# Mutating a nanobody against a short-chain dehydrogenase

The binder covers a surface made mostly of loops, where hydrophobic side chains and exposed backbone lie among charged residues. The target is an actinomycete NAD(P)-dependent dehydrogenase of the short-subunit alcohol dehydrogenase family.

Target: MPSVIVVGVGPGIGTSVARRFAREGFTVGLIARREETVAAAAEAVGGTTWTRTADATDEKALRAALRAFVDEHGTPDVVVYNAAIIRTDEPGELDQQTMLDTYAVNVVGAITTAGELLPEMTGTFVVTSGMVRPDPALTSLSLGKVGVRGLVELLNAWRPEVHTASVTVGGPVEPGGPWDPDEIAEHYWELHTGAVTDREVRHGC

Starting nanobody: QLQLVESGGGLVQAGGSMRLSCAASRNFGSHYVGWHRQAPGKQRELVAKIFGRFITYADSVKGRFTISRDNTKNTVYLQMNSLKVEDTAVYYCAAEHSYDGETYWGQGTQVTVSS

Predicted starting complex, target first:
Amino acid sequence: MPSVIVVGVGPGIGTSVARRFAREGFTVGLIARREETVAAAAEAVGGTTWTRTADATDEKALRAALRAFVDEHGTPDVVVYNAAIIRTDEPGELDQQTMLDTYAVNVVGAITTAGELLPEMTGTFVVTSGMVRPDPALTSLSLGKVGVRGLVELLNAWRPEVHTASVTVGGPVEPGGPWDPDEIAEHYWELHTGAVTDREVRHGC
Amino acid sequence: QLQLVESGGGLVQAGGSMRLSCAASRNFGSHYVGWHRQAPGKQRELVAKIFGRFITYADSVKGRFTISRDNTKNTVYLQMNSLKVEDTAVYYCAAEHSYDGETYWGQGTQVTVSS
């Protein structure tokens, strides 16, 4: 049975990606920080899902959740890191601790996820990205997404048997809008099937 | 927890202007922030929201309402111009945390537009 883990399964892209793979008969692992969030995602996805709460910034908790999935379902074919924190901040107002806290969600959680799973995977690792052009009003997010693009390059060099890619979203996610989460989710499926072999897929950029 | 307190509502004649304020109890830079309204007998609807440089308005208020944000005061504003009787509603401030999705609502402020 093929399987996918979605880390950061909020109501937008995360849920749409999970639902997209569930329609194809995948075992779907759902990880988010809050129980309410995983419960809502499981309801929206339907069928049988595996759920766990973990804060992406709690390295031990995240590794334990990922390992629990592997113990129960085996190594996943697809892993999606979709957790992010979006903060309005400018370079002159952004303090060190705030930058570090946002970077932990936006980048370091992806590193933790990759470090736990990629050594035993041969499938696909996808990181949700954005901010093709940095925005001074979204400084911490802009820097985080630069980090994600660099991480994609590093992970492909480190584990060439895993196709690591980013899906780079150009604006705010909204059903029915130009950044529709169901349309965006198709990119994750196409990266899995090998219909797209790029390391970066851009949506509405 | 994050608390939101609206102010600035009241009675105004059609064609008039009014500014609503929503003060947050702490920094809300990591939140999507917006205004919703609920008219008598209607469902609550989005009026405006602000996210970085992206601003969304309901079609019914475009060109008349302006949302703005002052992070130094932890406050979001709704400037309402050219008010119409159909703008009569309770206006709510909302903030949704961008990482965990937790949503906070204010208590609401009544706006009444008389002809």

Structures and binding changes alike come from computation, not laboratory measurement. Numbering is sequential along each chain, rather than by an antibody scheme. Each variant is built on and compared with the incumbent, the best design so far. Mutated residues are the binder's, and the partners they contact are the target's.

## F51M and H97V

Phe51 in CDR2 rests against Ile86 and Pro172, while His97 in CDR3 grazes Ile85. Do F51M and H97V make the association less stable?

Result: Yes, predicted association is far less stable. No reliable pose emerges, and neither mutation can be blamed alone.

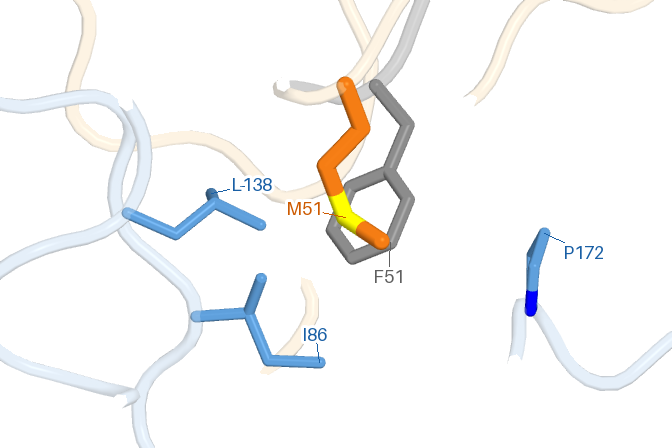
F51M near target Ile86, Leu138 and Pro172, with the old side chain gray, the new orange and the target's residues blue. In every panel, a dashed line is a polar contact in that particular model; only those that persist from model to model count as bonds in the text.

## F54V and S98L

Phe54 in CDR2 lies against Gly171 and Pro172. Ser98 in CDR3 touches Ile86 and hydrogen-bonds to its backbone. What is the predicted binding consequence of F54V with S98L?

Result: Decline. The pose is uncertain, though losing either the ring or the hydroxyl could matter.

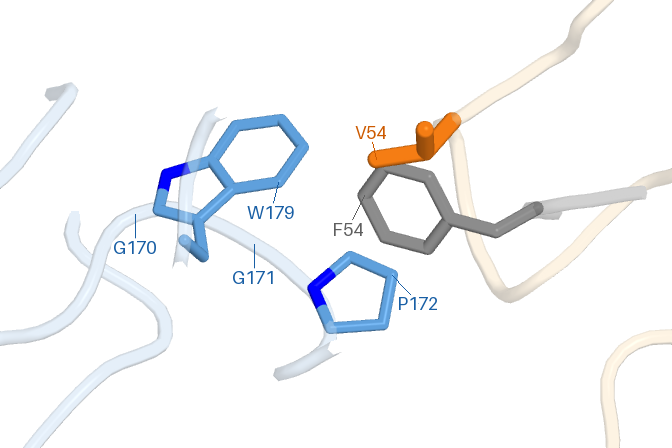
F54V near target Gly171, Pro172 and Trp179.

## G52R

Gly52 in CDR2 lightly brushes Thr88 and Leu138. What is the verdict on G52R?

Result: Unfavourable, with much weaker predicted binding. The binder cannot be placed reliably; arginine may lack room here.

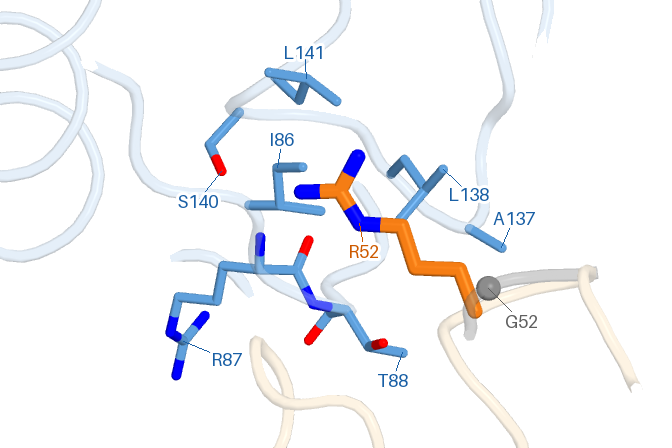
G52R laid onto the earlier pose, near target Ile86, Thr88 and Leu138.

## G29N

Gly29 in CDR1 makes a backbone-to-backbone hydrogen bond with Thr88. Does G29N raise, lower or preserve binding?

Result: It raises predicted binding and joins the incumbent. Asn29 keeps that bond, adds another to Thr88's backbone and leans on Arg87, probably securing CDR1 to this loop.

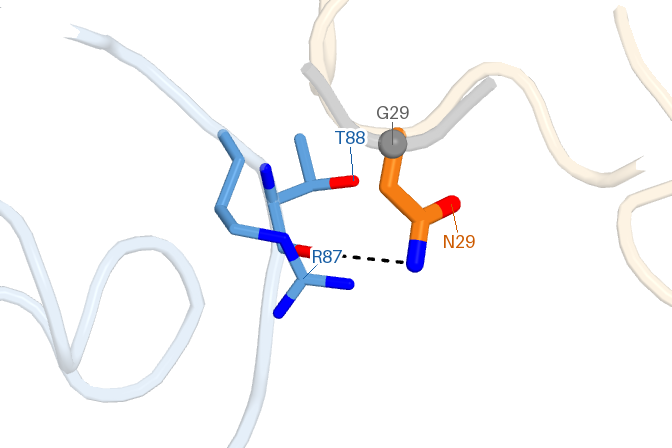
G29N beside target Arg87 and Thr88.

## S30D and R53E

Ser30 in CDR1 skims Ile85, Ile86 and Arg87, and Arg53 in CDR2 forms a salt bridge with Asp135. Would you regret ordering S30D with R53E?

Result: Not really; predicted binding is about unchanged, and the incumbent stays. Asp30 meets Arg87, while Glu53 has no lasting contact, so a gain may offset a loss.

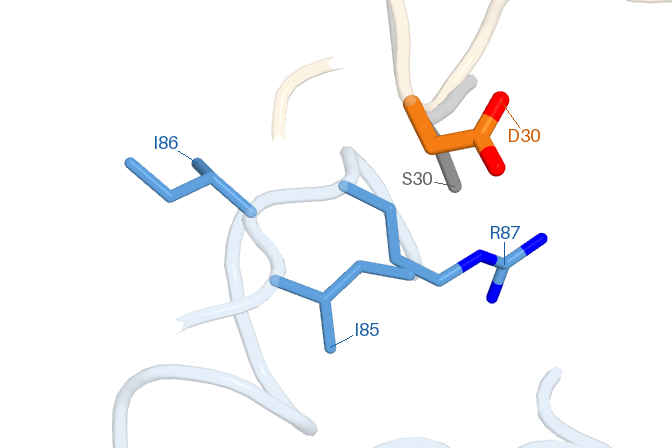
S30D beside target Ile85, Ile86 and Arg87.

## Y99K

Tyr99 in CDR3 nestles among Arg33, Asp55, Ile85 and Val105, hydrogen-bonding to Asp55 and the Ala56 backbone. Is Y99K a good or bad idea?

Result: Bad idea; predicted binding drops. Lys99 bonds to the Asn82 backbone, the pose shifts, and binder Asp100 loses its salt bridge to Arg33. A flexible, charged chain seems a poor substitute for the ring.

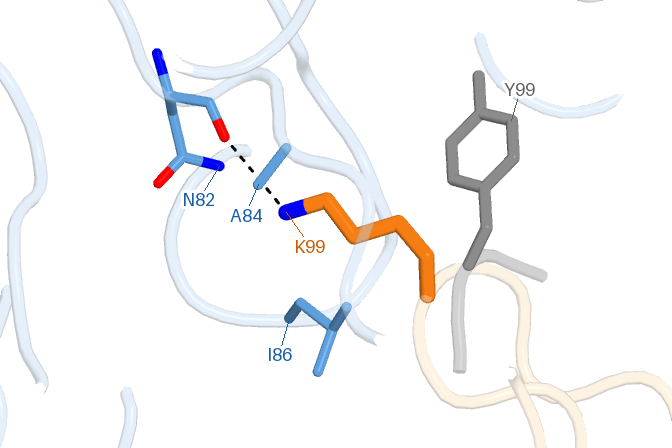
Y99K near target Asn82, Ala84 and Ile86, with the old binder laid onto the new pose.

## S30D and G101Y

Ser30 still skims Ile85 through Arg87, and Gly101 in CDR3 just reaches Arg34. Do S30D and G101Y destabilize the association?

Result: No, modelled association becomes more stable, and both are carried forward. Asp30 contacts Ile85 and Arg87, while Tyr101 covers Gly10, Pro11 and Thr37. The newly covered surface plausibly helps, as may a negative charge near Arg87, but neither mutation is tested alone.

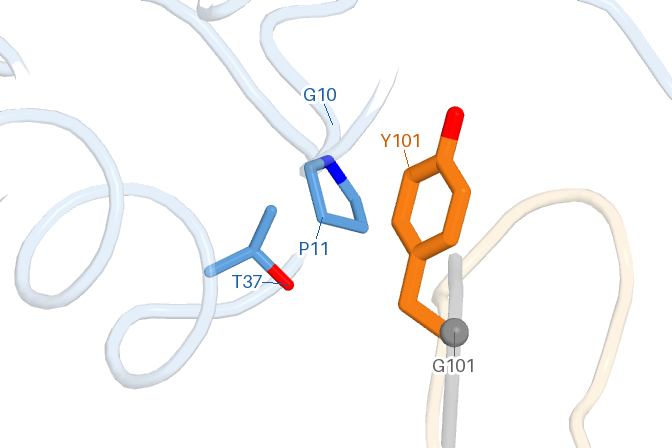
G101Y with target Gly10, Pro11 and Thr37.

## D100Y

Asp100 in CDR3 lies against Arg33 and Arg34, forms a salt bridge with Arg33, and bonds through its backbone to Arg34 and Thr37. Which word describes the predicted effect of D100Y on binding?

Result: Decline. Tyr100 still touches Arg33 but cannot pair with its charge, a likely cause.

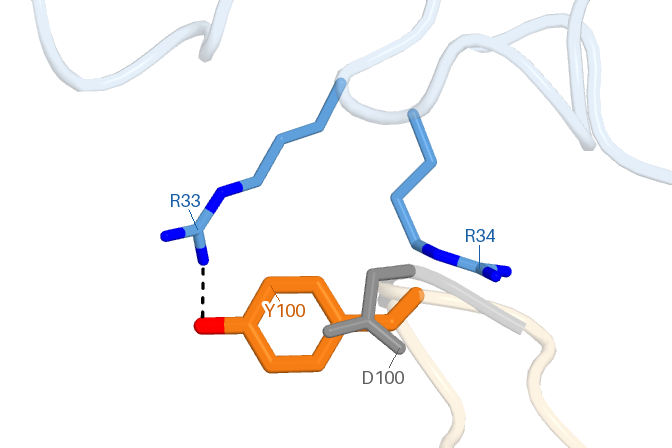
D100Y beside target Arg33 and Arg34.

## F51L

Phe51 now touches Ile86, Arg87 and Leu138. How should we judge F51L?

Result: Favourable: predicted binding improves greatly, making this the incumbent. Leu51 keeps only Ile86, but binder Phe54 gains Ile86 and Leu141, and binder Thr56 reaches Glu174. The compact, branched side chain may let its CDR2 neighbours settle closer.

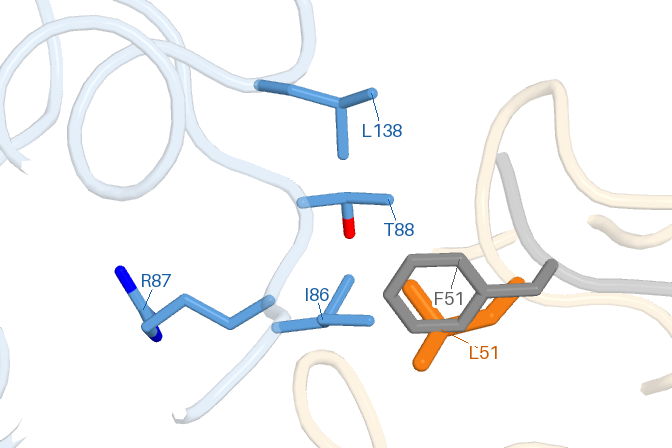
F51L among target Ile86, Arg87, Thr88 and Leu138.

## Y99W

Tyr99 now sits against Arg33, Ala84, Ile85 and Val105, still bonded to Asp55 and Ala56. Will Y99W raise, lower or preserve binding?

Result: It lowers computed binding. Trp99 keeps the packing and extends it to Asp55 and Thr57, but loses the hydrogen bonds. Extra bulk apparently cannot replace them.

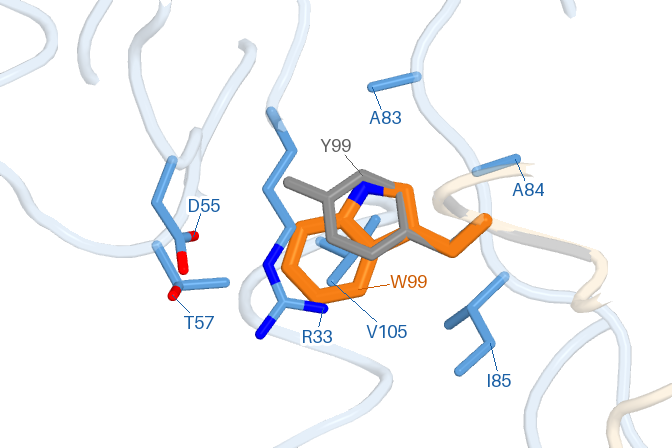
Y99W among target Arg33, Asp55, Thr57 and Val105.

## I55L and Y99F

Binder Ile55 in CDR2 grazes Pro172, while Tyr99 bonds to target Asp55 and Ala56. Is I55L with Y99F an order you would regret?

Result: Probably; predicted binding gets much worse. Leu55 has no persistent contact, and Phe99 keeps most of the packing without the hydrogen bonds. The missing hydroxyl is a likely culprit, although I55L may contribute, as its neighbour Phe54 also loses contacts.

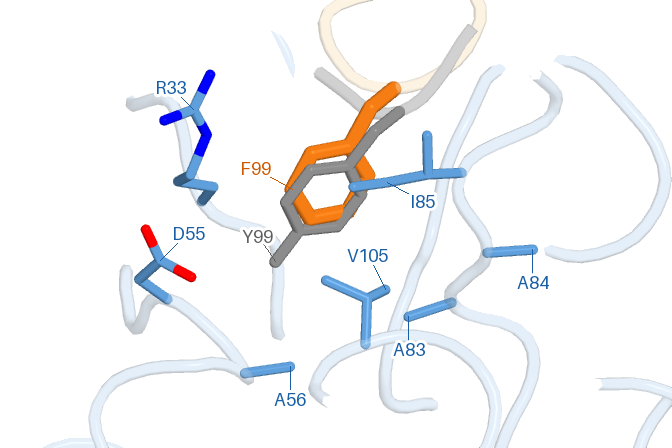
Y99F among target Arg33, Asp55, Ala56 and Ile85.

## Y32F and S98T

Tyr32 in CDR1 and Ser98 both touch Ile86, with serine also bonding to its backbone. Are Y32F and S98T a good or bad idea?

Result: Neither, really. Predicted binding holds steady, and the incumbent stays. Phe32 only brushes Ile86, while Thr98 retains serine's contacts, presumably because it too has a hydroxyl.

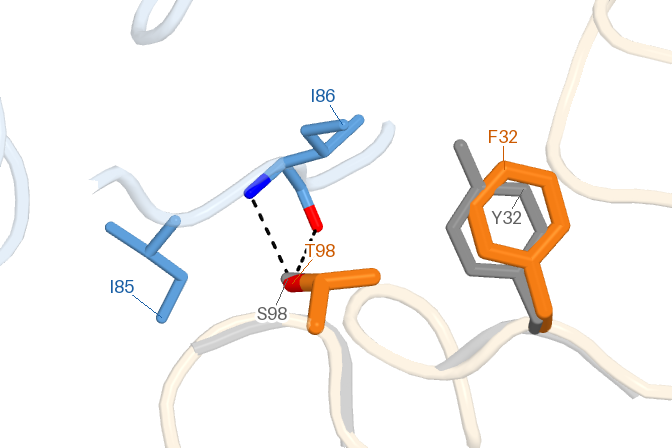
S98T and Y32F beside target Ile85 and Ile86.

## Y99I

Tyr99 spans from hydrophobic Ile85 and Val105 to polar Asp55. Does Y99I make the complex less stable?

Result: Yes, it is predicted to be far less stable. Ile99 retains only Ile85 and Val105, apparently too short to fill the site and unable to make the hydrogen bonds.

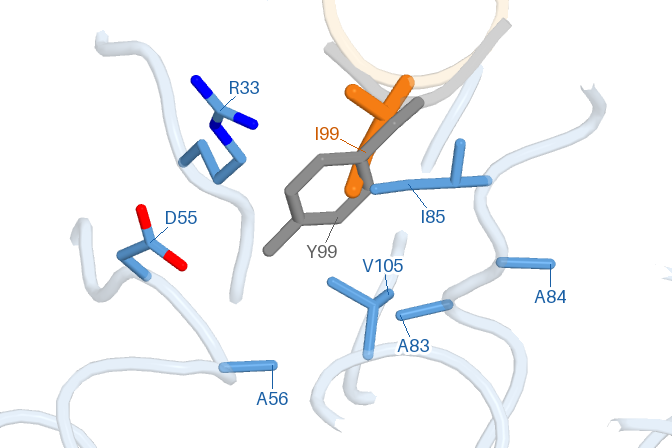
Y99I among target Asp55, Ala56, Ile85 and Val105.

## S98Y

Ser98 holds its small hydroxyl against the Ile86 backbone. What does S98Y do to predicted binding?

Result: Decline, and a large one. Tyr98 touches Ala84 and Ile86 without the hydrogen bond, and binder Phe54 loses Ile86 and Leu141. The ring probably carries its hydroxyl too far out.

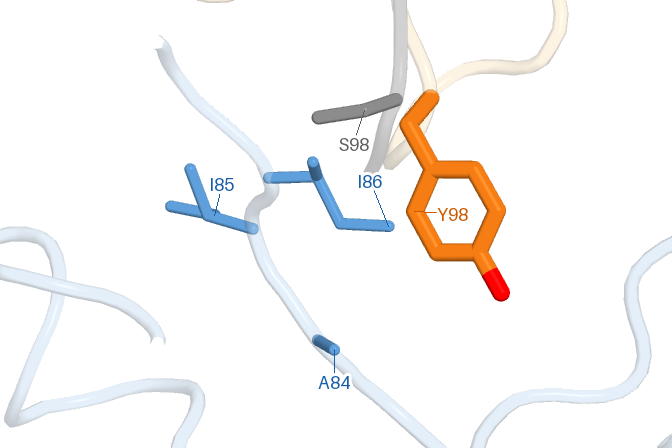
S98Y beside target Ala84, Ile85 and Ile86.

## D100E

Asp100 pairs with Arg33, rests on Arg34 and bonds through its backbone to Thr37. What is the verdict on D100E?

Result: Unfavourable, with weaker predicted binding. Glu100 keeps the salt bridge but loses the Arg34 packing, and its backbone bonds to Arg34 instead of Thr37. Length seems to matter alongside charge.

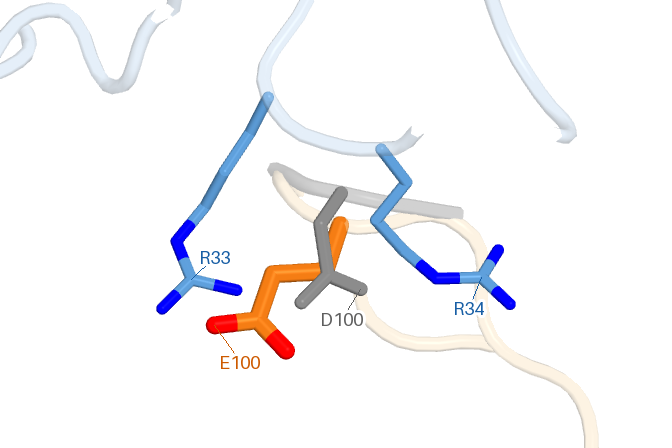
D100E beside target Arg33 and Arg34.

## What this target wants

The best design carries G29N, S30D, F51L and G101Y. It is predicted to bind far better than the start, with a confidently modelled interface.

Final nanobody: QLQLVESGGGLVQAGGSMRLSCAASRNFNDHYVGWHRQAPGKQRELVAKILGRFITYADSVKGRFTISRDNTKNTVYLQMNSLKVEDTAVYYCAAEHSYDYETYWGQGTQVTVSS

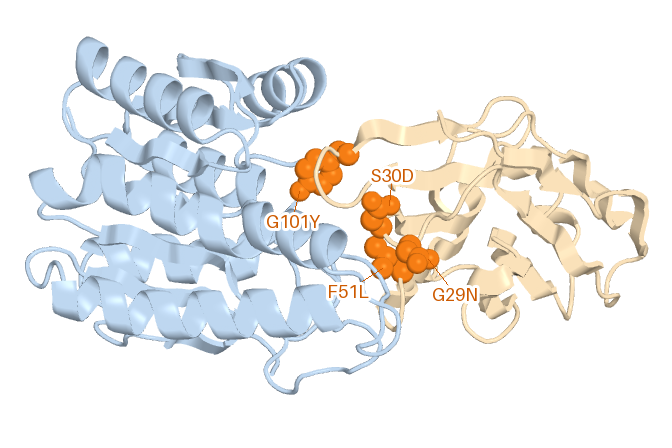
The final complex, with the target pale blue, the binder pale orange and side chains that differ from the start as orange spheres.

In CDR3, the predictions favor Tyr99, whose ring packs while its hydroxyl reaches target Asp55 and Ala56. Around it they favor a small hydroxyl side chain at 98 and the short, acidic Asp100 against target Arg33. Tyr101 is favored in combination with Asp30.

Along the target's Ile85–Thr88 loop, they favor Asn29 for backbone hydrogen bonding and hydrophobic Leu51 beside aromatic Phe54. Binder Lys49 and Arg53 form salt bridges with target Glu174 and Asp135, though neither is tested alone.

The predictions argue against replacing Tyr99, enlarging Asp100, or putting bulky side chains at binder positions 52 and 98.